Reading a nanobody interface on an S1 motif domain-containing protein

A glutamate stands on a helix of the target, and the starting binder reaches it in two ways: with the positive charge of an arginine and with a hydrogen bond from a tyrosine. Around it lie a proline and some leucines, so one small patch offers both charge and grease. The target is an S1 motif domain-containing protein from Actinomycetes; S1 domains are best known for binding RNA. The binder is a nanobody, numbered sequentially along the chain shown. All structures and outcomes here are computed, not measured in a laboratory.

Target sequence: MEPQARVRYEVVRCSVYGHAPYGLLIESEDGERGFVDSSYITDNPGEPWPAVGQQLRCVVLCYTGDGRLCAAAIPLYVEMVAAADDPAAAADQWGSLTGRGRQHD

Starting nanobody: QVQLVESGGGLVQAGGSLRLSCAASGSISSNNYMGWYRQAPGKQRELVATINSGGITLYADSVKGRFTISRDNAKNTVYLQMNSLKPEDTAVYYCRHYNSYTADDPGYWGQGTQVTVSS

Structure prediction before any mutation:
């Protein structure tokens, strides 16, 4: 396996190939499989999750110990991180503005 | 494709008020975001306020308590009520729209409207 296939805060295009109780099952444009945790899917809890087959812009958060891609899909989070000169600062700002749990430490 | 029409900028005295409007038209999904960014000379563009299609709002700390974002979903229009304006609010204000989760659609910016707050 290549070390550091993607870096934290990299924007990646993904497709949803399934829903699981814990979140979205995604495949990146390069064929890497991973997931979006339910806490990183939406900031509008009354709306349905993205459908199977839907394309998303995602932000890389980490890789799990077994090598799966872990990403965020919340639209405002992705927008703020993708536009920032300092993505880590943007992620911190998003957490501060929303008061939501933060996983980037 | 989305088109944005901004209005409401101008020159105002410190302590005054302005209301910005931005009407969106075109391919608008049911799950979208609208908002306002601003850029002052020599500074980076910054988020001012955003509102999603479900009505959830977020504000920059520098404007909390003074600015109010709202939207009329029937008109696909977002408003920014700016009260207690200060000279440091002087900037070009840009309307922002993007549909949620669209991988190949980077969203849209308005052309910008100047807000100038004189002391």
């Amino acid at each position: 396996m290549e070390p550091q296939a993607r870096v934290r805060y990299e924007v990646v295009r993904c497709s949803v190939y399934g829903h699981a109780p814990y979140g979205l099952l995604i495949e990146s444009e390069d064929g890497e499989r991973g997931f979006v945790d339910s806490s990183y899917i939406t900031d509008n809890p009354g709306e349905p999750w993205p459908a199977v087959g839907q394309q998303l812009r995602c932000v890389v958060l980490c890789y799990t110990g077994d090598g799966r891609l872990c990403a965020a899909a919340i639209p405002l989070y992705v927008e703020m991180v993708a536009a920032a000169d300092d993505p880590a600062a943007a992620a911190d700002q998003w957490g501060s503005l929303t008061g939501r749990g933060r996983q980037h430490d | 494709q989305v088109q944005l029409v901004e209005s409401g900028g101008g020159l105002v005295q410190a302590g005054g008020s302005l209301r910005l409007s931005c009407a969106a038209s075109g391919s608008i999904s049911s799950n979208n975001y609208m908002g306002w960014y601003r850029q002052a000379p020599g500074k980076q563009r910054e988020l001012v306020a955003t509102i999603n299609s479900g009505g959830i709002t977020l504000y920059a700390d520098s404007v909390k308590g003074r600015f109010t974002i709202s939207r009329d979903n029937a008109k696909n229009t977002v408003y920014l009520q700016m009260n207690s304006l200060k000279p440091e609010d002087t900037a070009v204000y840009y309307c922002r729209h993007y549909n949620s989760y669209t991988a190949d659609d980077p969203g849209y910016w308005g052309q910008g409207t100047q807000v100038t707050v004189s002391s």

The glutamate is the target's Glu79, and its partners are the binder's Arg96, in CDR3, and Tyr37, in the framework. Further along CDR3, Tyr98 lies against the target's Pro75 and Glu79, while Tyr101 settles among Ile41, Pro50, Leu56, Ala73 and Pro75. CDR1 and CDR2 cover the loop around Asp43 and Glu47 and the helix residue Leu76. Each round below changes the best design so far. Try to guess each result before reading the solution.

1. Problem: The first substitution is Leu58Val, in CDR2. Leu58 rests against the target's Leu76, Leu97 and Thr98. What happens when this greasy side chain becomes a smaller one? Solution: The new design is predicted to bind better, and Val58 is carried forward. It keeps its contact with Leu76 and Leu97 but gives up Thr98. Valine is still hydrophobic, which probably explains why the leucine contacts survive; the contacts do not show where the gain comes from.

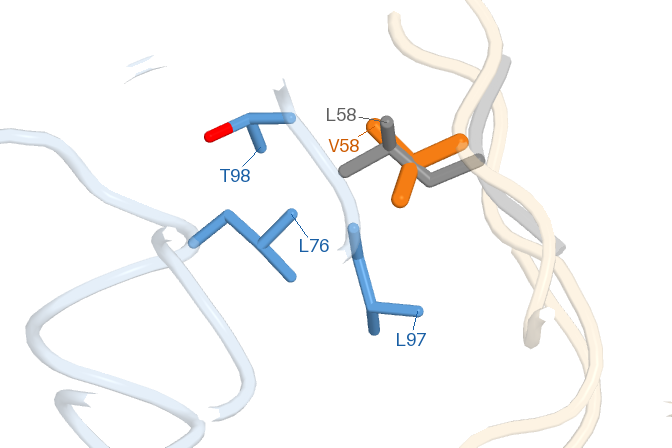
Close-up of Leu58Val with the target's Leu76, Leu97 and Thr98; the old side chain is gray, the new one orange and the target's residues blue. Only one of the repeated predictions is pictured each time, with dashes for its possible hydrogen bonds; the description keeps to bonds found in a majority of the models.

2. Problem: This round pairs Asn31Gly, in CDR1, with Tyr98Ser, in CDR3. Asn31 makes only slight contact with the target's Glu47, while Tyr98 lies against Pro75 and Glu79. Can the interface spare both side chains? Solution: The pair is predicted to bind worse, so neither substitution is kept. The model gives no reliable placement for either new residue, so their contacts cannot be read. A likely reason is lost side-chain surface, since glycine has no side chain and serine has a small one, but this round cannot say which change matters more.

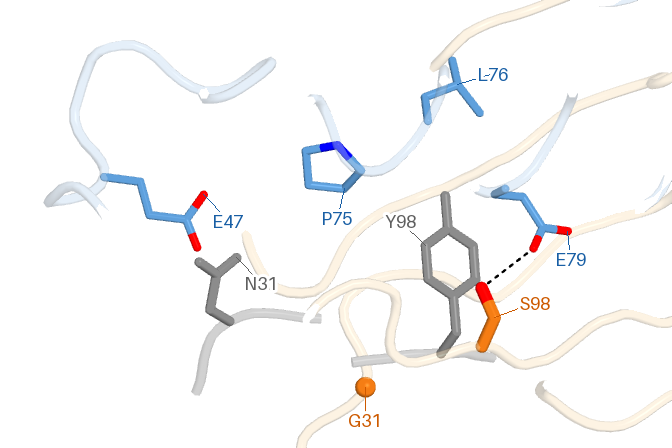
Close-up of Asn31Gly and Tyr98Ser with the target's Glu47, Pro75, Leu76 and Glu79.

3. Problem: Tyr59Phe removes a hydroxyl group from CDR2. Tyr59 sits at the edge of the interface, just grazing the target's Leu97. Does the hydroxyl matter there? Solution: Predicted binding is about the same, and Tyr59 stays. Phe59 grazes Leu97 just as the tyrosine does. With so little contact before or after, the hydroxyl probably has no important partner on the target.

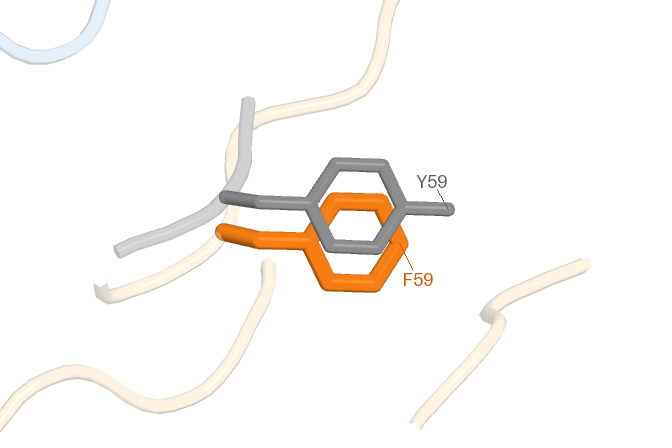
Close-up of Tyr59Phe, where no target residue is close enough to be drawn.

4. Problem: Arg96Leu acts on the arginine of CDR3 that forms a salt bridge with the target's Glu79. Leucine is also a sizeable side chain, but an uncharged one. Is bulk enough here? Solution: The leucine design is predicted to bind much worse, and Arg96 is retained. No trustworthy position emerges for Leu96, so its new surroundings are unknown. The plainest inference is that Glu79 loses the positive charge that balanced it.

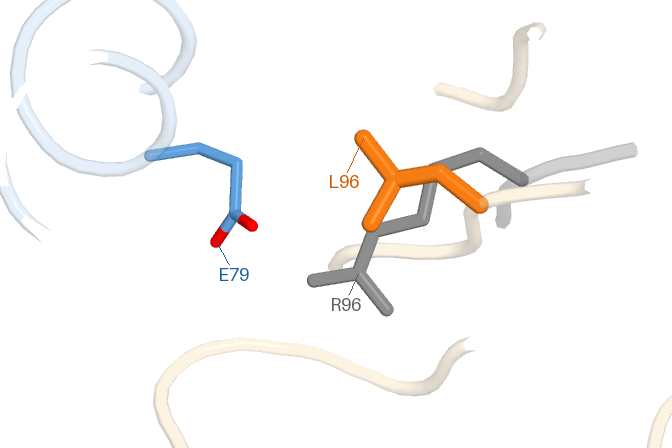
Close-up of Arg96Leu with the target's Glu79.

5. Problem: Two neighbors in CDR3 change together, Tyr101Trp and Thr102Gly. Tyr101 hydrogen-bonds to the backbone of the target's Ile41 and to Thr42, and lies against Ile41, Pro50, Leu56, Ala73 and Pro75. Thr102 only brushes Arg57. What do a larger aromatic ring and a bare glycine do? Solution: Together they are predicted to bind better, and both join the best design so far. Trp101 hydrogen-bonds to the backbone of Ile41 and Ala73 and adds contact with Glu47 and Trp49, though the bond to Thr42 is gone. Gly102 still only brushes Arg57, while the binder's Ser100 gains a hydrogen bond to Glu47. The broader aromatic surface may help, but the two substitutions are not separated.

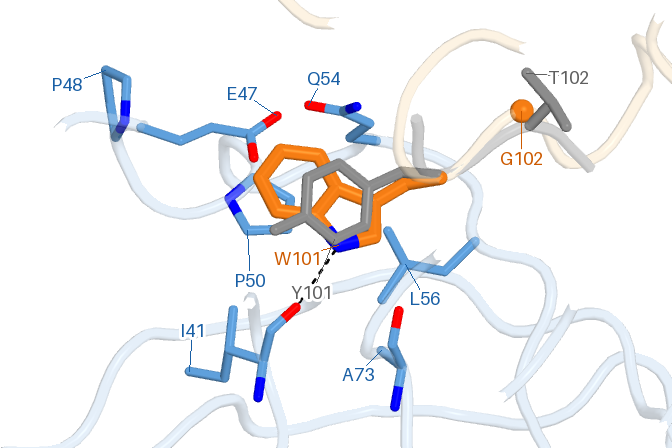
Close-up of Tyr101Trp and Thr102Gly with the target's Ile41, Glu47, Pro48, Pro50, Gln54, Leu56 and Ala73.

6. Problem: Ser53Thr adds one methyl group in CDR2. Ser53 lies near the target's Asn44 with hardly any contact. Can so small a change register? Solution: It is predicted to bind better, so Thr53 is carried forward. The new residue has the same faint contact with Asn44, and the listed contacts do not explain the improvement.

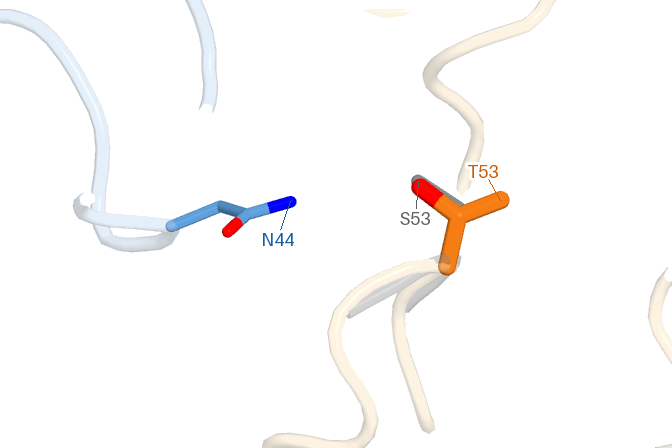
Close-up of Ser53Thr with the target's Asn44.

7. Problem: Thr50Pro places a proline in CDR2, where Thr50 rests against the target's Leu76. How does the surrounding interface respond? Solution: The proline version is predicted to bind worse, and Thr50 remains. The binder's new Pro50 still touches Leu76, and Tyr33 and Asn52 now reach that leucine too, while the framework's Leu47 meets the target's Ala83. In exchange, Gln44 loses its hydrogen bond to Asp85, Val58 leaves Leu76 and Tyr98 leaves Pro75. These losses may outweigh the gains.

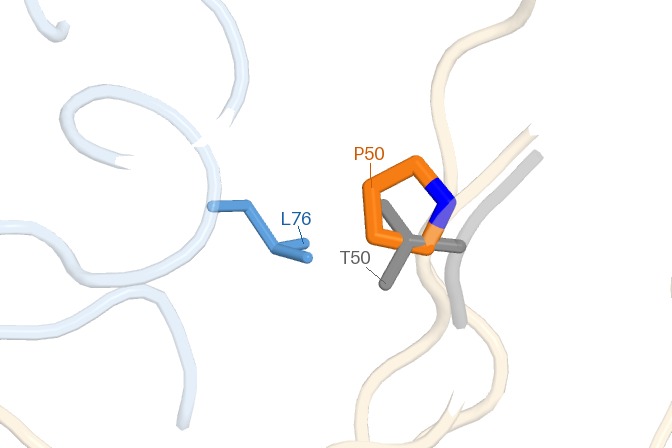
Close-up of Thr50Pro with the target's Leu76, the old binder laid onto the new pose.

8. Problem: Gly102Ser gives a small polar side chain to the CDR3 glycine that skims the target's Arg57. Does this spot want one? Solution: There is little to choose between them: predicted binding is about the same, and Gly102 stays. Ser102 touches Arg57 as lightly as the glycine did. The small hydroxyl seems to find no useful partner.

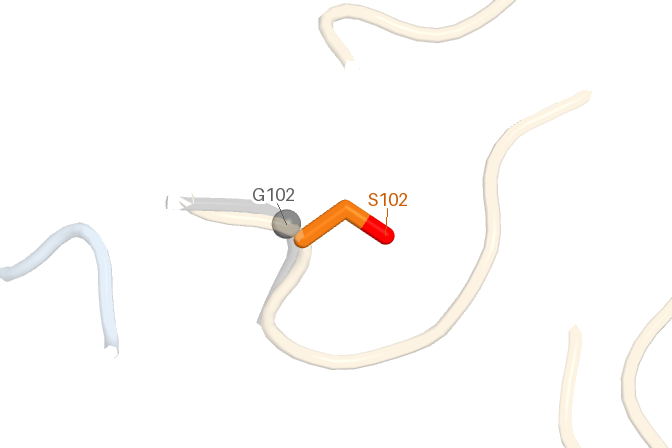
Close-up of Gly102Ser, where no target residue is close enough to be drawn.

9. Problem: Trp101Val and Ala103Trp together move the bulky ring two places along CDR3. Trp101 hydrogen-bonds to the backbone of the target's Ile41 and Ala73 and lies against Ile41, Thr42, Glu47, Pro50, Leu56, Ala73 and Pro75. Ala103 touches Arg13, Gln55 and Leu56. Will the ring serve equally well from position 103? Solution: The rearranged loop is predicted to bind much worse, and both substitutions are dropped. Neither new residue has a dependable placement. Valine is too small to replace the tryptophan's broad surface, and the new tryptophan may be too large for its site; the round cannot divide the blame.

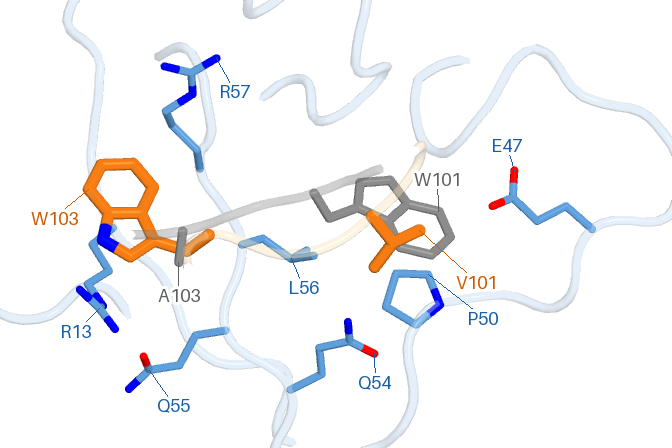
Close-up of Trp101Val and Ala103Trp with the target's Arg13, Glu47, Pro50, Gln54, Gln55, Leu56 and Arg57.

10. Problem: Tyr98Asp swaps an aromatic ring for a negative charge. Tyr98 lies against the target's Pro75 and Glu79, with the positively charged Arg57 also in the neighborhood. Which neighbor decides the result? Solution: Aspartate is predicted to bind much worse, and Tyr98 is kept. Asp98 does form a salt bridge with Arg57, but it also sits against Glu79 and no longer covers Pro75. Elsewhere, Asn31 leaves Glu47, Gln44 loses its bond to Asp85, and the binder's Arg96 comes close to Arg57, a like charge. The likely cost is an acid beside an acid where a ring used to be.

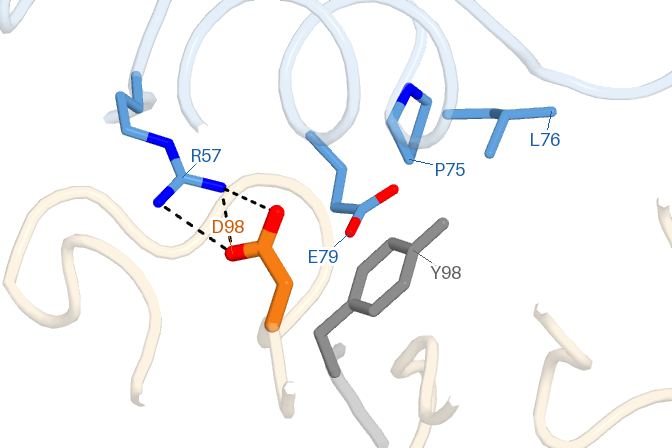
Close-up of Tyr98Asp with the target's Arg57, Pro75, Leu76 and Glu79.

11. Problem: Arg96Asn returns to the salt bridge with the target's Glu79, this time offering a polar but uncharged side chain. Is polarity sufficient? Solution: Asparagine is predicted to bind much worse, and Arg96 stays in place. Asn96 holds no steady contact with the target. Tyr37 also loses its hydrogen bond to Glu79, Gln44 its bond to Asp85 and Trp101 its bond to the backbone of Ala73, while Tyr98 gains contact with Leu76. The missing positive charge is again the simplest explanation.

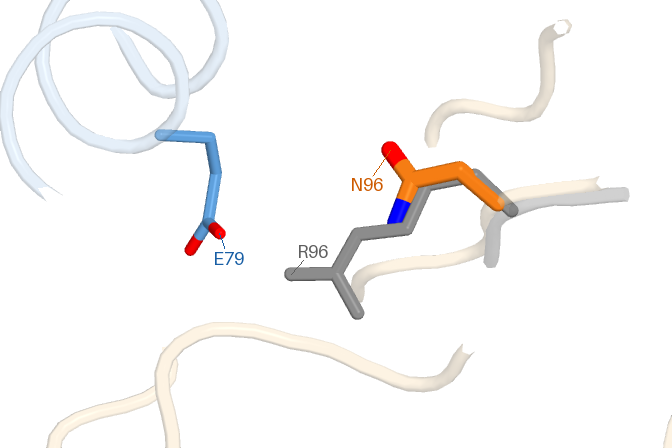
Close-up of Arg96Asn with the target's Glu79.

12. Problem: Three CDR3 substitutions arrive together: Tyr98Phe, Trp101Phe and Ala103Leu. Tyr98 covers the target's Pro75 and Glu79; Trp101 fills the site lined by Ile41, Pro50, Leu56 and Ala73, with hydrogen bonds to the backbone of Ile41 and Ala73; Ala103 touches Arg13, Gln55 and Leu56. Is a greasier loop worth the lost polar groups? Solution: The trio is predicted to bind better, and all three are carried forward. Phe98 adds Leu76 to its contacts, Phe101 keeps most of the tryptophan's contacts without its hydrogen bonds, and Leu103 rests on Gln55 and Leu56. Tyr37 loses its hydrogen bond to Glu79. Greasy side chains suit these greasy neighbors, but no single substitution can claim the gain.

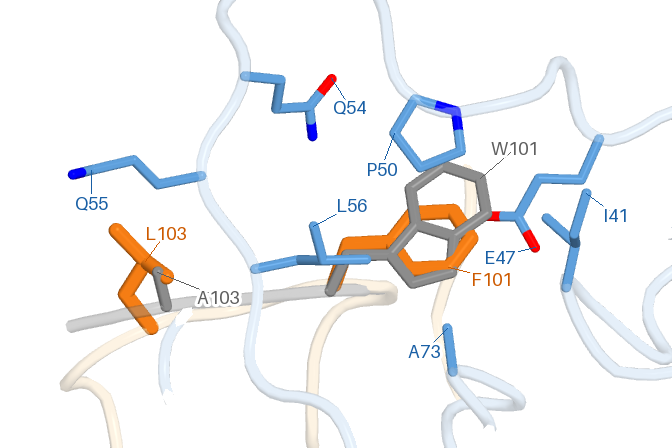
Close-up of Trp101Phe and Ala103Leu with the target's Ile41, Glu47, Pro50, Gln54, Gln55, Leu56 and Ala73.

13. Problem: Asn32Lys puts a positive charge in CDR1. Asn32 just reaches the target's Asn44, and the acidic Glu47 is nearby. Does a new charge pair pay? Solution: Lysine is predicted to bind much worse, so Asn32 stays. Lys32 does form a salt bridge with Glu47. However, Asn31 loses both its hydrogen bond to Asn44 and its contact with Glu47, and Asn52 leaves Asn44. The larger, charged side chain probably disturbs its neighbors more than the new pair repays.

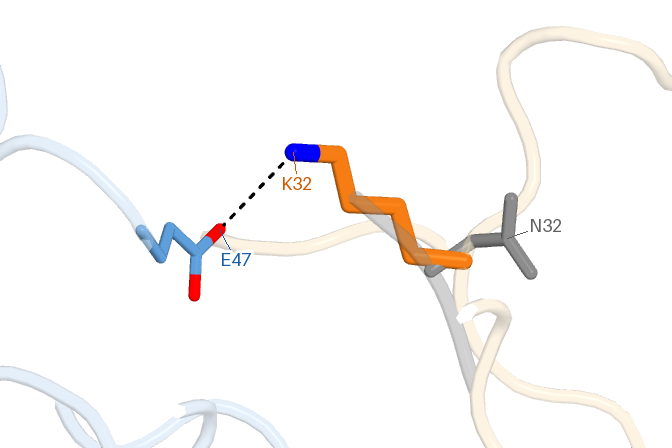
Close-up of Asn32Lys with the target's Glu47.

14. Problem: Val58Ile enlarges the CDR2 side chain that rests on the target's Leu76 and Leu97. Is there more to gain from extra grease? Solution: Predicted binding is about the same, and Val58 stays. Ile58 touches the same two leucines, while Thr50 regains Leu76 and the framework's Trp109 meets Ala83. Both side chains are hydrophobic and similar in shape, so a close result is reasonable.

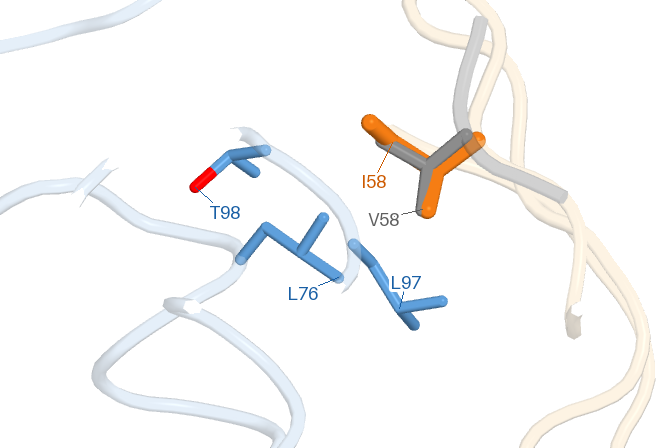
Close-up of Val58Ile with the target's Leu76, Leu97 and Thr98.

15. Problem: This round combines Ile56Lys, in CDR2, with Leu103Asn and Pro106Ala, in CDR3. Ile56 rests on the target's Pro45, Leu103 on Gln55 and Leu56, and Pro106 only skims Glu79. What happens when two greasy contacts turn polar? Solution: The sum is about even in predicted binding, and none of the three is kept. Lys56 has only faint contact with Asp43 and Pro45, and Ala106 has no steady contact. Asn103 leaves Leu56 but stays on Gln55, and its backbone hydrogen-bonds to Arg13, which also gains a salt bridge with the binder's Asp105. Asn31 loses its bond to Asn44. New polar contacts may offset lost greasy ones, though the separate effects are hidden.

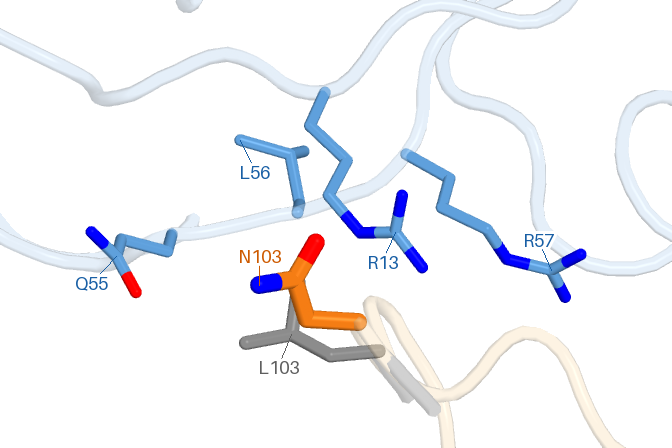
Close-up of Leu103Asn with the target's Arg13, Gln55, Leu56 and Arg57.

16. Problem: Phe98Ser tests the CDR3 ring that lies on the target's Pro75, Leu76 and Glu79. What is left when it shrinks to a small polar side chain? Solution: Serine is predicted to bind much worse, and Phe98 stays. Ser98 retains only a trace of contact with Glu79. Tyr37 regains its hydrogen bond to Glu79, but Asn31 loses its bond to Asn44. Serine is probably too small and too polar to replace the ring against Pro75 and Leu76.

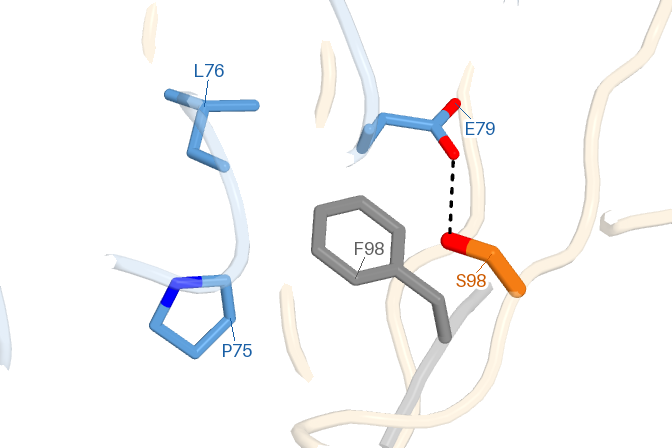
Close-up of Phe98Ser with the target's Pro75, Leu76 and Glu79.

The overall best is therefore the design from round 12. It differs from the start by Ser53Thr, Leu58Val, Tyr98Phe, Tyr101Phe, Thr102Gly and Ala103Leu, and it is predicted to bind much better than the starting nanobody.

Final nanobody: QVQLVESGGGLVQAGGSLRLSCAASGSISSNNYMGWYRQAPGKQRELVATINTGGITVYADSVKGRFTISRDNAKNTVYLQMNSLKPEDTAVYYCRHFNSFGLDDPGYWGQGTQVTVSS

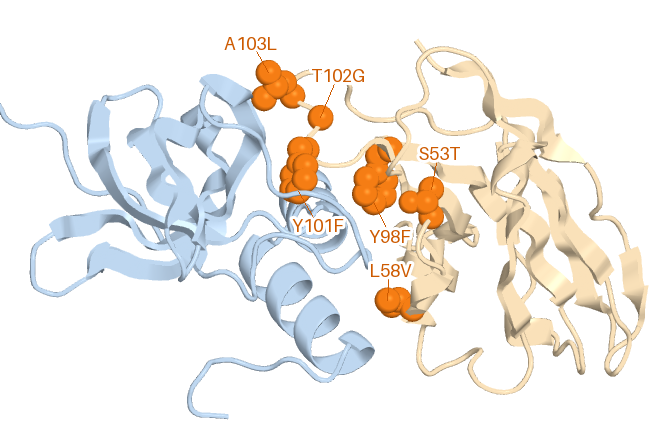
The whole final complex, with the target pale blue, the binder pale orange and the side chains that differ from the start shown as orange spheres.

What does this target want from a binder? The predictions favor a positive charge at position 96, facing Glu79: arginine holds that place, and both uncharged replacements fare much worse. At position 98 they favor an aromatic ring over Pro75 and Leu76; aspartate and serine each cost a great deal when tried alone. Phenylalanine there came in with other changes, so its edge over tyrosine is unproven. Position 101 appears to want a large aromatic side chain among Ile41, Pro50, Leu56 and Ala73, though every substitution there had company.

Position 58 suits a compact greasy side chain against Leu76 and Leu97, with valine predicted better than leucine and about equal to isoleucine. Threonine is favored over serine at position 53, for reasons the contacts leave open, and over proline at position 50. Position 102 accepts glycine or serine, and position 103 may be fairly tolerant, since leucine and asparagine appear in designs with similar predictions. What to avoid is an acid beside Glu79, a small side chain where a ring covers Pro75, and a lysine at position 32. The last two acid-base pairs to appear, Asp98 with Arg57 and Lys32 with Glu47, carry a shared lesson: a new salt bridge does not guarantee a better prediction if it costs the contacts around it.